# Substitutions in a nanobody against a bacterial HEPN domain protein

Target, a MAE-28990/MAE-18760-like HEPN domain-containing protein: MDRKKQLEVFQAQTANLRVLEQGWNHTKRGIHRDLIADNQPSVELQTKLLALIYCAWSETAFSKLIHTPHCFELDEIRQIKAAGEKGSIVTAWGKCVALALKKIQSRNGNYVPNVKQELGRLIKTYVEEPSQLRNKVAHGQWRIALNSKNTAQNPELTASLADIDLVKLDLLKEGCEGLCLIVESLIESPEKAFHRDYWPLLCQVKERLANSARFTLEAKTQLLKQKRSLAGDITLRSTRPAQAG

Starting nanobody (VHH): DVQLVESGGGLVQPGGSLRLSCAYSGSIYRFLGMDWYRQAPGKERELVAGIFHFAEGIADSTNYADSVKGRFTISRDSAKNTVYLQMNSLKPEDTAVYYCNAERGLLLRGRNYWGQGTQVTVSS

Backbone model:
């Protein structure tokens, strides 16, 4: 792969992300409608579709990130891809972070190890854990998960299939976007933009997750029903905002 | 369910050494990280050391509070499901209850698990 092919991959994955964003928004709007209508069977099915879209989006976002022009050397991109082929997407992310952190030239002895640990925690939460659920859903195990040998039920993943919802998938997407922004700033501007933006971005992701217990599917459903009721009342001085879902 | 059990605390003279152990249930790969904290009387609980296992074949990442760097070493033995804190050159300021902490995430259901604590006393 040369630099011309690198740019071609970057542009292709940029276009693919736009389609995945459209699919994400379309599926979310369907879930919103079903929540308002209390159509729980449809909510459950559409949530599995949204989970598949999330994981596809996450992998495509990573592929775009590592092909960003003027960031990684061609051999570094090759090493990241090779790590993913021999291991998993998590192994590819690990290699990506290791190579990206080498771009930091001068800091106290705890800085780089602390960044590596925080990014590793984000990768486990926003990439690894969802990929485990995705593997079951992609193989048809939408309701009851099986163990890896298909010889018994997997109670933990079965519970996760039942528990995943729109609010959690939104949080996953927001956190993965934050992870991608942090790593992007590191590879584009390791000595300036990264040091400025790392901590605020990390705090934003961590605070959003820490406050997540307040953002339940039930609370989201009540908000959606309120917006529908308010939009139907023409006696209010309402200007209905345009919403993409 | 995750359970953490600390051991290895005790009374030691200044300059002495202790090794704390944290026995955990389940696989370390399911944790977002494992840490040692300490809390002295009348003080806030503070991070002492952390260990993170990224993936198979990649060396663990470790970090330390400035006050213990060079004296304390965090390590793990996955075959024994145990994380260790080797504490050397102990000072009276290291006197505290030491807690093992593990964070486990499962699709944003992150939970912090704490052991009961083990007392370390550094005194003449």
């Amino acid at each position: 792969m040369d630099r011309k092919k690198q740019l071609e991959v970057f542009q292709a994955q940029t276009a693919n992300l736009r389609v995945l964003e459209q699919g994400w928004n379309h599926t979310k709007r369907g879930i919103h409608r079903d929540l308002i209508a209390d159509n729980q069977p449809s909510v459950e099915l559409q949530t599995k579709l949204l989970a598949l879209i999330y994981c596809a989006w996450s992998e495509t976002a990573f592929s775009k990130l590592i092909h960003t022009p003027h960031c990684f050397e061609l051999d570094e991109i090759r090493q990241i891809k090779a790590a993913g082929e021999k291991g998993s997407i998590v192994t590819a992310w690990g290699k990506c972070v290791a190579l990206a952190l080498k771009k930091i030239q001068s800091r106290n002895g705890n800085y780089v190890p602390n960044v590596k640990q925080e990014l590793g925690r984000l990768i486990k939460t926003y990439v690894e854990e969802p990929s485990q659920l995705r593997n079951k859903v992609a193989h048809g195990q939408w309701r009851i998960a099986l163990n890896s040998k298909n010889t018994a039920q997997n109670p933990e993943l079965t519970a996760s299939l039942a528990d995943i919802d729109l609010v959690k998938l939104d949080l996953l997407k927001e956190g993965c976007e934050g992870l991608c922004l942090i790593v992007e700033s590191l590879i584009e501007s390791p000595e300036k933009a990264f040091h400025r933006d790392y901590w605020p971005l990390l705090c934003q992701v961590k605070e959003r997750l820490a406050n997540s217990a307040r953002f339940t599917l039930e609370a989201k459903t009540q908000l959606l029903k309120q917006k529908r009721s308010l939009a139907g009342d023409i006696t209010l001085r309402s200007t209905r905002p345009a919403q993409a879902g | 369910d995750v359970q953490l059990v600390e051991s290895g605390g005790g009374l030691v003279q200044p300059g002495g050494s202790l090794r704390l152990s944290c026995a955990y249930s389940g696989s370390i790969y399911r944790f977002l990280g494992m840490d040692w904290y300490r809390q002295a009387p009348g003080k806030e609980r503070e991070l002492v050391a952390g260990i993170f296992h990224f993936a198979e074949g990649i060396a663990d990442s470790t970090n330390y509070a400035d006050s213990v760097k060079g004296r304390f070493t965090i390590s793990r033995d996955s075959a024994k499901n145990t994380v260790y804190l080797q504490m050397n050159s102990l000072k009276p300021e290291d006197t505290a209850v030491y807690y093992c902490n593990a964070e486990r995430g499962l699709l944003l259901r992150g939970r912090n698990y704490w052991g009961q604590g083990t007392q370390v006393t550094v005194s003449s």

The site examined was almost entirely helical, formed by target residues between Val90 and Leu172, together with Leu209. Numbering ran sequentially along each chain, without an antibody scheme. All structures and binding effects here were computed, not measured. The starting design, which the modeling could not place reliably on the target, was the first running best.

## Trial 1: L107R

L107R left the nanobody a weaker predicted binder. It put a positive charge in place of a hydrophobic CDR3 side chain. Neither version had a dependable pose, so contacts could not explain the result.

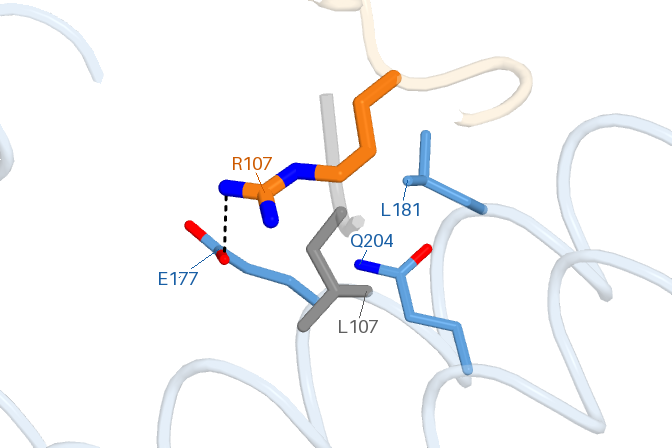
L107R near target Glu177, Leu181 and Gln204, with the old binder laid onto the new pose (old side chain gray, new one orange, target residues blue). Dashes in these pictures mark polar contacts in a single prediction; the text follows the consensus of the predictions, so the two can differ.

## Trial 2: F52Y and L107F

The F52Y/L107F variant was annotated as affinity-lowering in the prediction. It added a hydroxyl in CDR2 and an aromatic ring in CDR3. Placement stayed uncertain, and the two effects could not be separated.

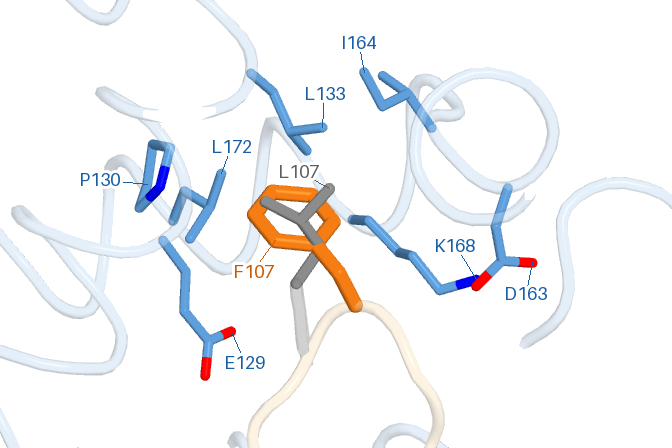
L107F with target Glu129, Pro130, Leu133 and Ile164.

## Trial 3: L32I and R109F

Logged L32I with R109F. Predicted affinity for the target: worsened. A branch point moved in CDR1 and a charge left CDR3, again without a trustworthy pose to interpret.

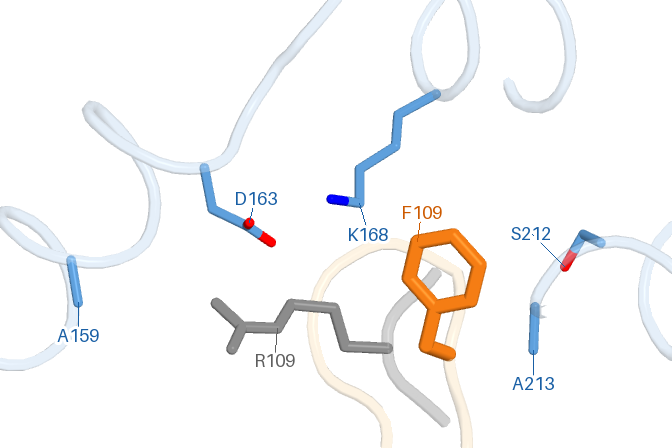
R109F with target Ala159, Asp163 and Lys168.

## Trial 4: L107V

The L107V variant was predicted to bind less strongly than the running best. Valine kept the position hydrophobic but shortened its reach. The binding mode remained unresolved, leaving the cause unknown.

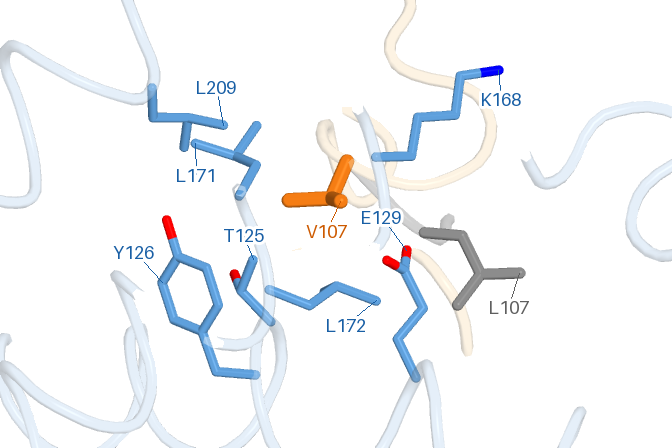
L107V with target Tyr126, Glu129, Lys168 and Leu171.

## Trial 5: F31L and L106S

Computed outcome of F31L with L106S: a destabilized complex. Both substitutions removed hydrophobic bulk, from CDR1 and CDR3 respectively, but no reliable contacts showed which mattered.

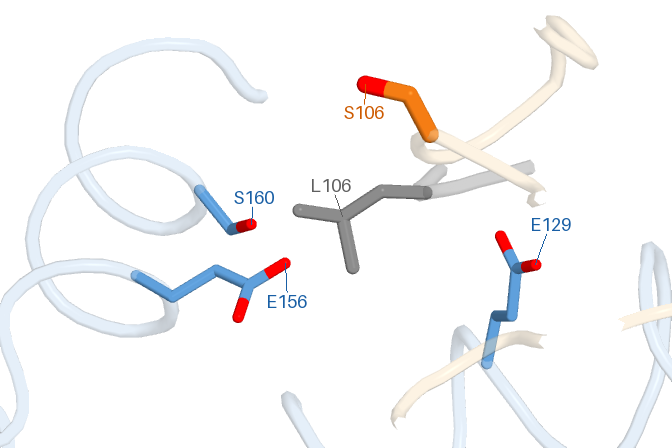
L106S with target Glu129, Glu156 and Ser160.

## Trial 6: L32Q and F54G

L32Q with F54G left a weaker binder in the model. One made a CDR1 side chain polar, and the other removed a CDR2 ring. The pose was still too uncertain to explain the loss.

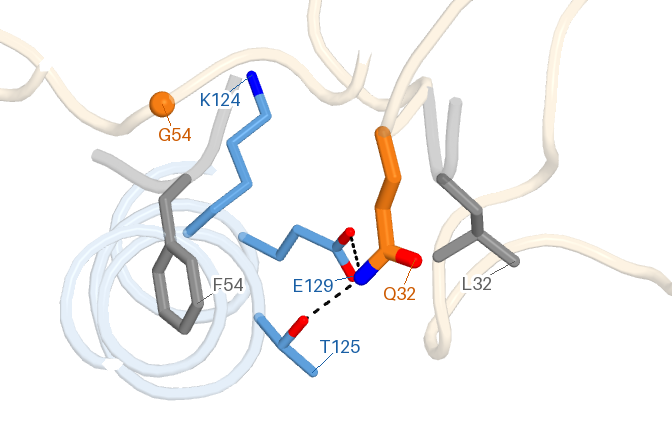
F54G and L32Q near target Lys124, Thr125 and Glu129, with the old binder laid onto the new pose.

## Trial 7: F54M

F54M was predicted to be affinity-lowering. A flexible chain replaced the rigid ring, with no credible placement before or after. The starting design remained the running best.

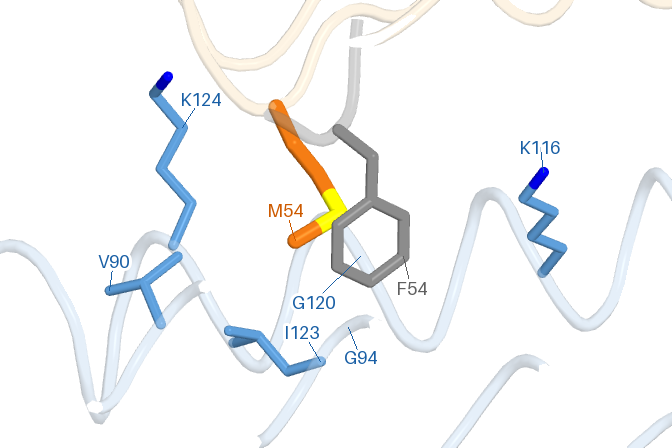
F54M with target Val90, Gly94, Gly120 and Ile123.

## Trial 8: L106Y

Logged L106Y. Predicted affinity for the target: greatly improved. The nanobody now took a well-defined pose, with Tyr106 of CDR3 resting against target Glu156. Tyrosine offers a broad ring and a polar tip, which plausibly suited this acidic surface better than leucine. L106Y was carried forward.

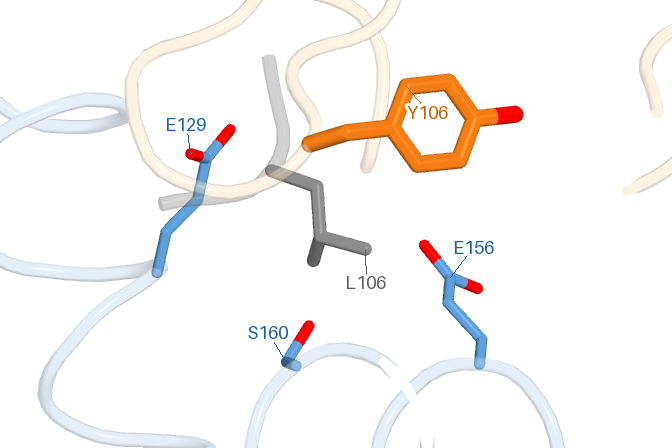
L106Y with target Glu129, Glu156 and Ser160.

## Trial 9: L32Q

With L32Q added, the nanobody was expected to bind far less strongly than the running best. Binder Leu32 had lain against target Arg121 and Lys124, while its backbone hydrogen-bonded to Arg121. With glutamine, the defined pose disappeared. Arginine and lysine have long hydrocarbon stems, and a leucine probably covered these better than a polar amide could.

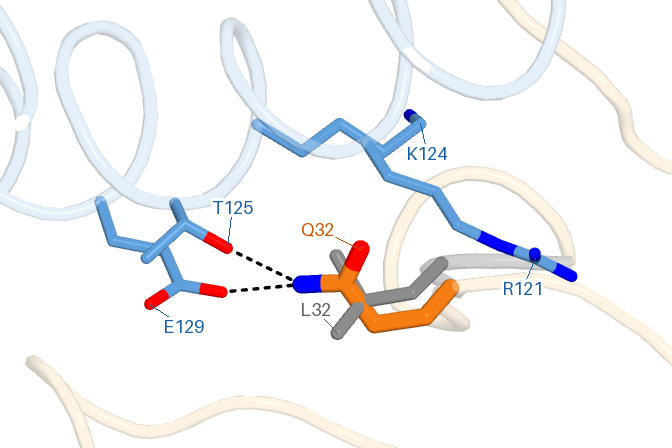
L32Q with target Arg121, Lys124, Thr125 and Glu129.

## Trial 10: F54W

F54W destabilized the modeled complex. Like Phe54, tryptophan touched target Gly94, Val97, Lys116, Gly120 and Ile123 and kept a backbone hydrogen bond to Lys124. Nearby, however, binder Ile58 lost contact with target Lys95, and binder Ala59 and Ser61 lost hydrogen bonds to target Lys116 and the Pro113 backbone, respectively. The larger ring may have displaced the rest of the loop.

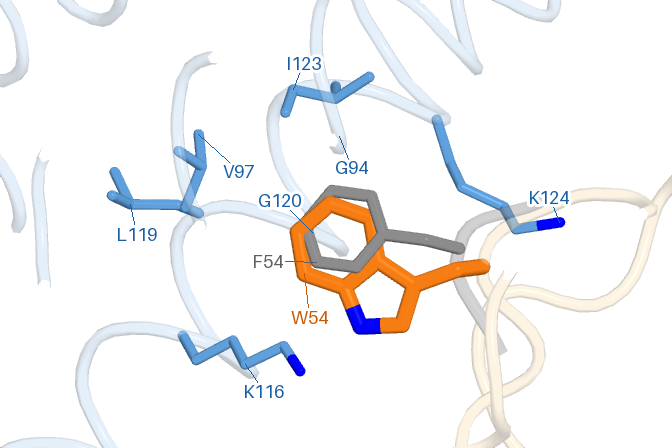
F54W with target Gly94, Val97, Lys116, Gly120 and Ile123.

## Trial 11: I58F

I58F made the nanobody a stronger predicted binder. Ile58 in CDR2 had touched target Gly94 and Lys95, whereas phenylalanine lay on Thr91 and Gly94. Glycine leaves a helix surface open, which probably favored a flat ring.

Other contacts shifted too. Binder Phe54 traded target Lys116 for Val90, and binder Tyr106 reached target Ser160 and hydrogen-bonded to the Ala159 backbone. Binder His53 and Ala59 lost their backbone hydrogen bonds to target Lys124 and Lys116, respectively. I58F joined L106Y in the running best.

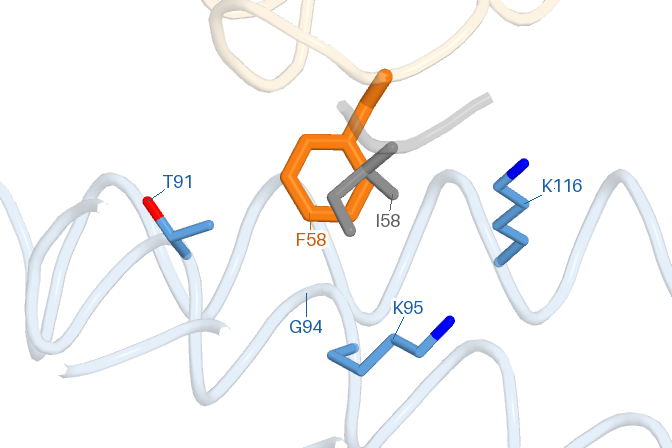
I58F with target Thr91, Gly94, Lys95 and Lys116.

## Trial 12: H53S and R109K

The H53S/R109K variant was annotated as affinity-enhancing in the prediction. Binder position 53 only grazed target Lys124, whether histidine or serine. Arg109 in CDR3 had lacked a consistent partner, but lysine formed a salt bridge with target Asp163. Binder Tyr106 returned to target Glu156, giving up its Ser160 contact and its hydrogen bonds to Ala159 and Asp163.

The salt bridge was a plausible source of the gain, although neither substitution was tested alone. Both were carried forward.

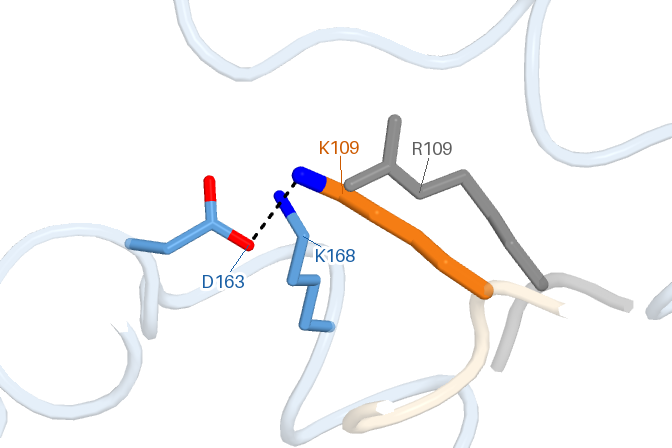
R109K with target Asp163 and Lys168.

## Trial 13: L32D

Logged L32D. Predicted affinity for the target: sharply worsened. Binder Leu32 had supplied a backbone hydrogen bond to target Arg121 and contact with Lys124, and with aspartate the nanobody could no longer be placed reliably. An acid might seem a match for these basic residues, but the position apparently needed nonpolar surface more than opposite charge.

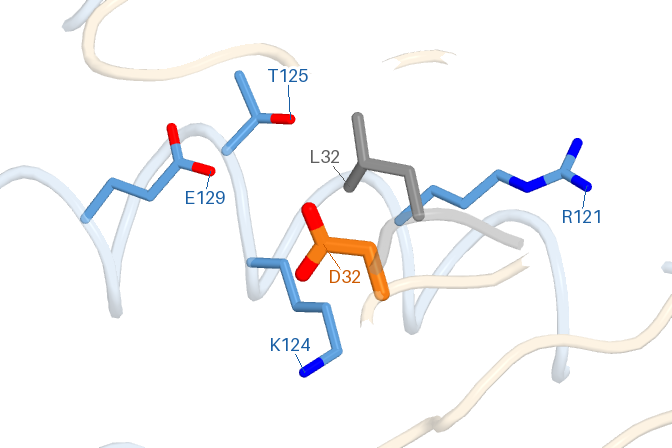
L32D with target Arg121, Lys124, Thr125 and Glu129.

## Trial 14: Y29L and F54L

The Y29L/F54L variant was computed to bind less strongly than the running best. Both binder positions kept their backbone hydrogen bonds to target Lys124. Leu54 retained target Val90, Gly120 and Ile123 and leaned on Lys124, but missed Gly94, which the ring had covered.

New contacts from binder Ser53, Phe58 and Asn63 to target Lys124, Lys95 and Gln117, respectively, did not compensate. Poorer coverage at position 54 may have contributed, but Y29L could not be ruled out.

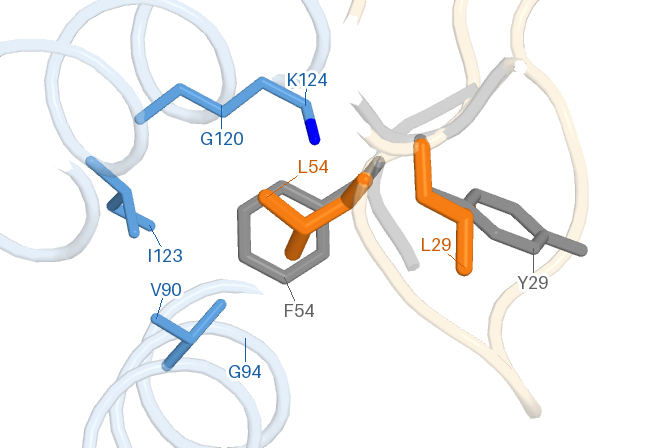
F54L and Y29L with target Val90, Gly94, Gly120, Ile123 and Lys124.

## Trial 15: L32V

Predicted outcome of L32V: a strongly destabilized complex. Valine preserved the backbone hydrogen bond to target Arg121 but lost leucine's contact with Lys124. Together with the glutamine and aspartate results, this suggested that the position needed leucine's length and shape as well as its hydrophobicity.

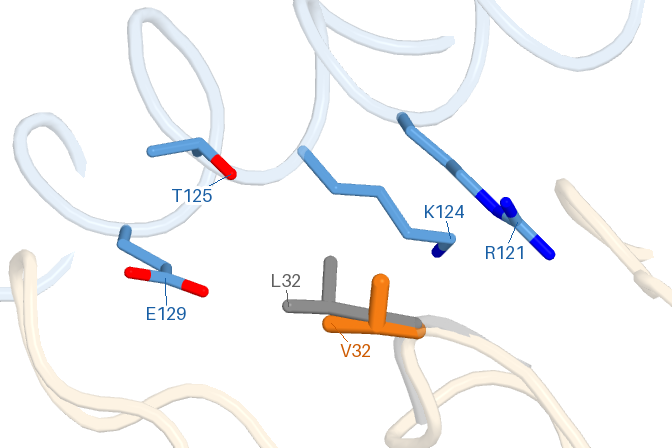
L32V with target Arg121, Lys124, Thr125 and Glu129.

## Trial 16: R30N and F52L

R30N with F52L left the nanobody a weaker predicted binder. Binder Arg30 had formed a salt bridge with target Glu156, while the shorter, neutral asparagine found no lasting partner. Leu52 kept the contacts of Phe52 with target Gln117, Gly120 and Lys124 but lost Arg121.

Either loss could have accounted for the decline. It came despite new contacts from binder Phe54, Asn63 and Lys69 to target Lys124, Gln117 and Asn110, respectively.

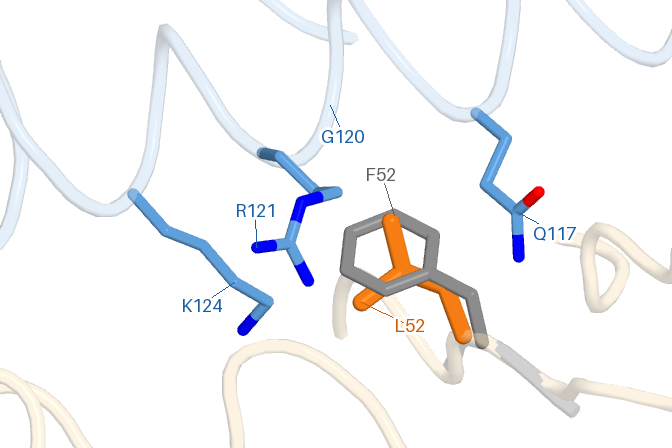
F52L with target Gln117, Gly120, Arg121 and Lys124.

## Trial 17: F58L

F58L was annotated as affinity-lowering in the model. Leucine still touched target Thr91 and Gly94, and binder Ser61 and Asn63 gained hydrogen bonds to the target's Pro113 backbone and Gln117, respectively. The contacts therefore did not explain the drop. Since phenylalanine outperformed both isoleucine and leucine, a flat ring probably fitted this surface best.

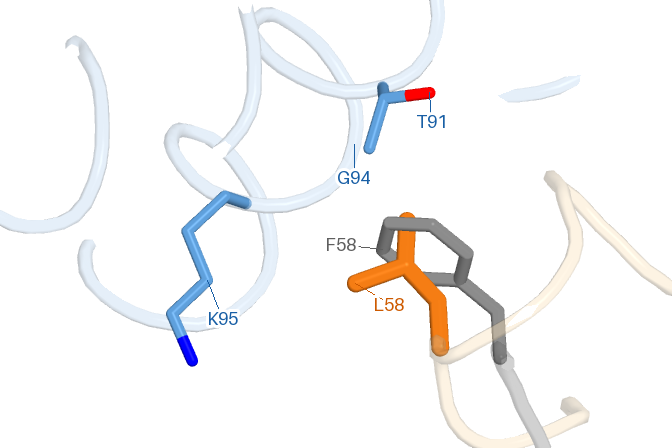
F58L with target Thr91, Gly94 and Lys95.

## The final design

The best design came from trial 12 and carried H53S, I58F, L106Y and R109K. It was predicted to bind far better than the start, with a confidently modeled interface.

Final sequence: DVQLVESGGGLVQPGGSLRLSCAYSGSIYRFLGMDWYRQAPGKERELVAGIFSFAEGFADSTNYADSVKGRFTISRDSAKNTVYLQMNSLKPEDTAVYYCNAERGYLLKGRNYWGQGTQVTVSS

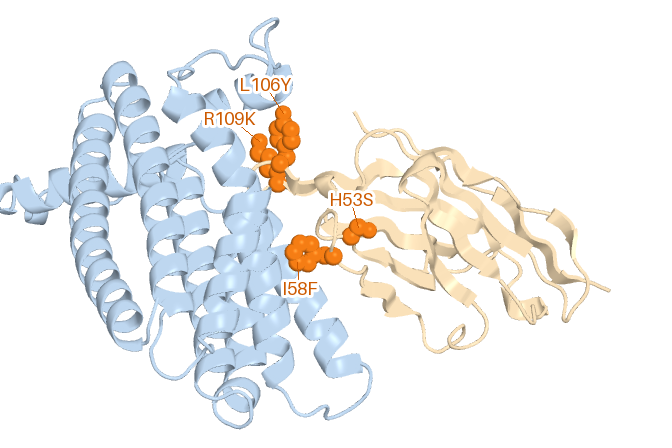
The whole final complex, with the target pale blue, the binder pale orange and side chains that differ from the start as orange spheres.

## What this target wants from a binder

The predictions favored aromatic rings in CDR2 against the target's glycine-bearing helices: Phe52 across Gln117, Gly120, Arg121 and Lys124; Phe54 across Val90, Gly94, Gly120 and Ile123; and Phe58 on Thr91 and Gly94. In CDR1 they favored Leu32 against target Lys124. Backbone hydrogen bonds tied binder residues 29 and 54 to Lys124, and residue 32 to Arg121.

The target's acidic patch was matched by basic side chains, with binder Arg30 and Arg104 pairing with Glu156 and binder Lys109 with Asp163. Binder Tyr106, beside Glu156, brought the one large predicted gain. Binder Leu107 touched target Ile164 and made a backbone hydrogen bond to Glu129. Binder Leu108, never varied, sat in a largely hydrophobic patch of target Tyr126, Lys168, Leu171, Leu172 and Leu209.

Above all, the predictions argued against a polar, acidic or shorter side chain at position 32. They also disfavored tryptophan at 54 and aliphatic residues at 58. Evidence against losing Arg30, Phe52 or Leu107, or shrinking Phe54, was less firm, because it came from paired substitutions or uncertain poses.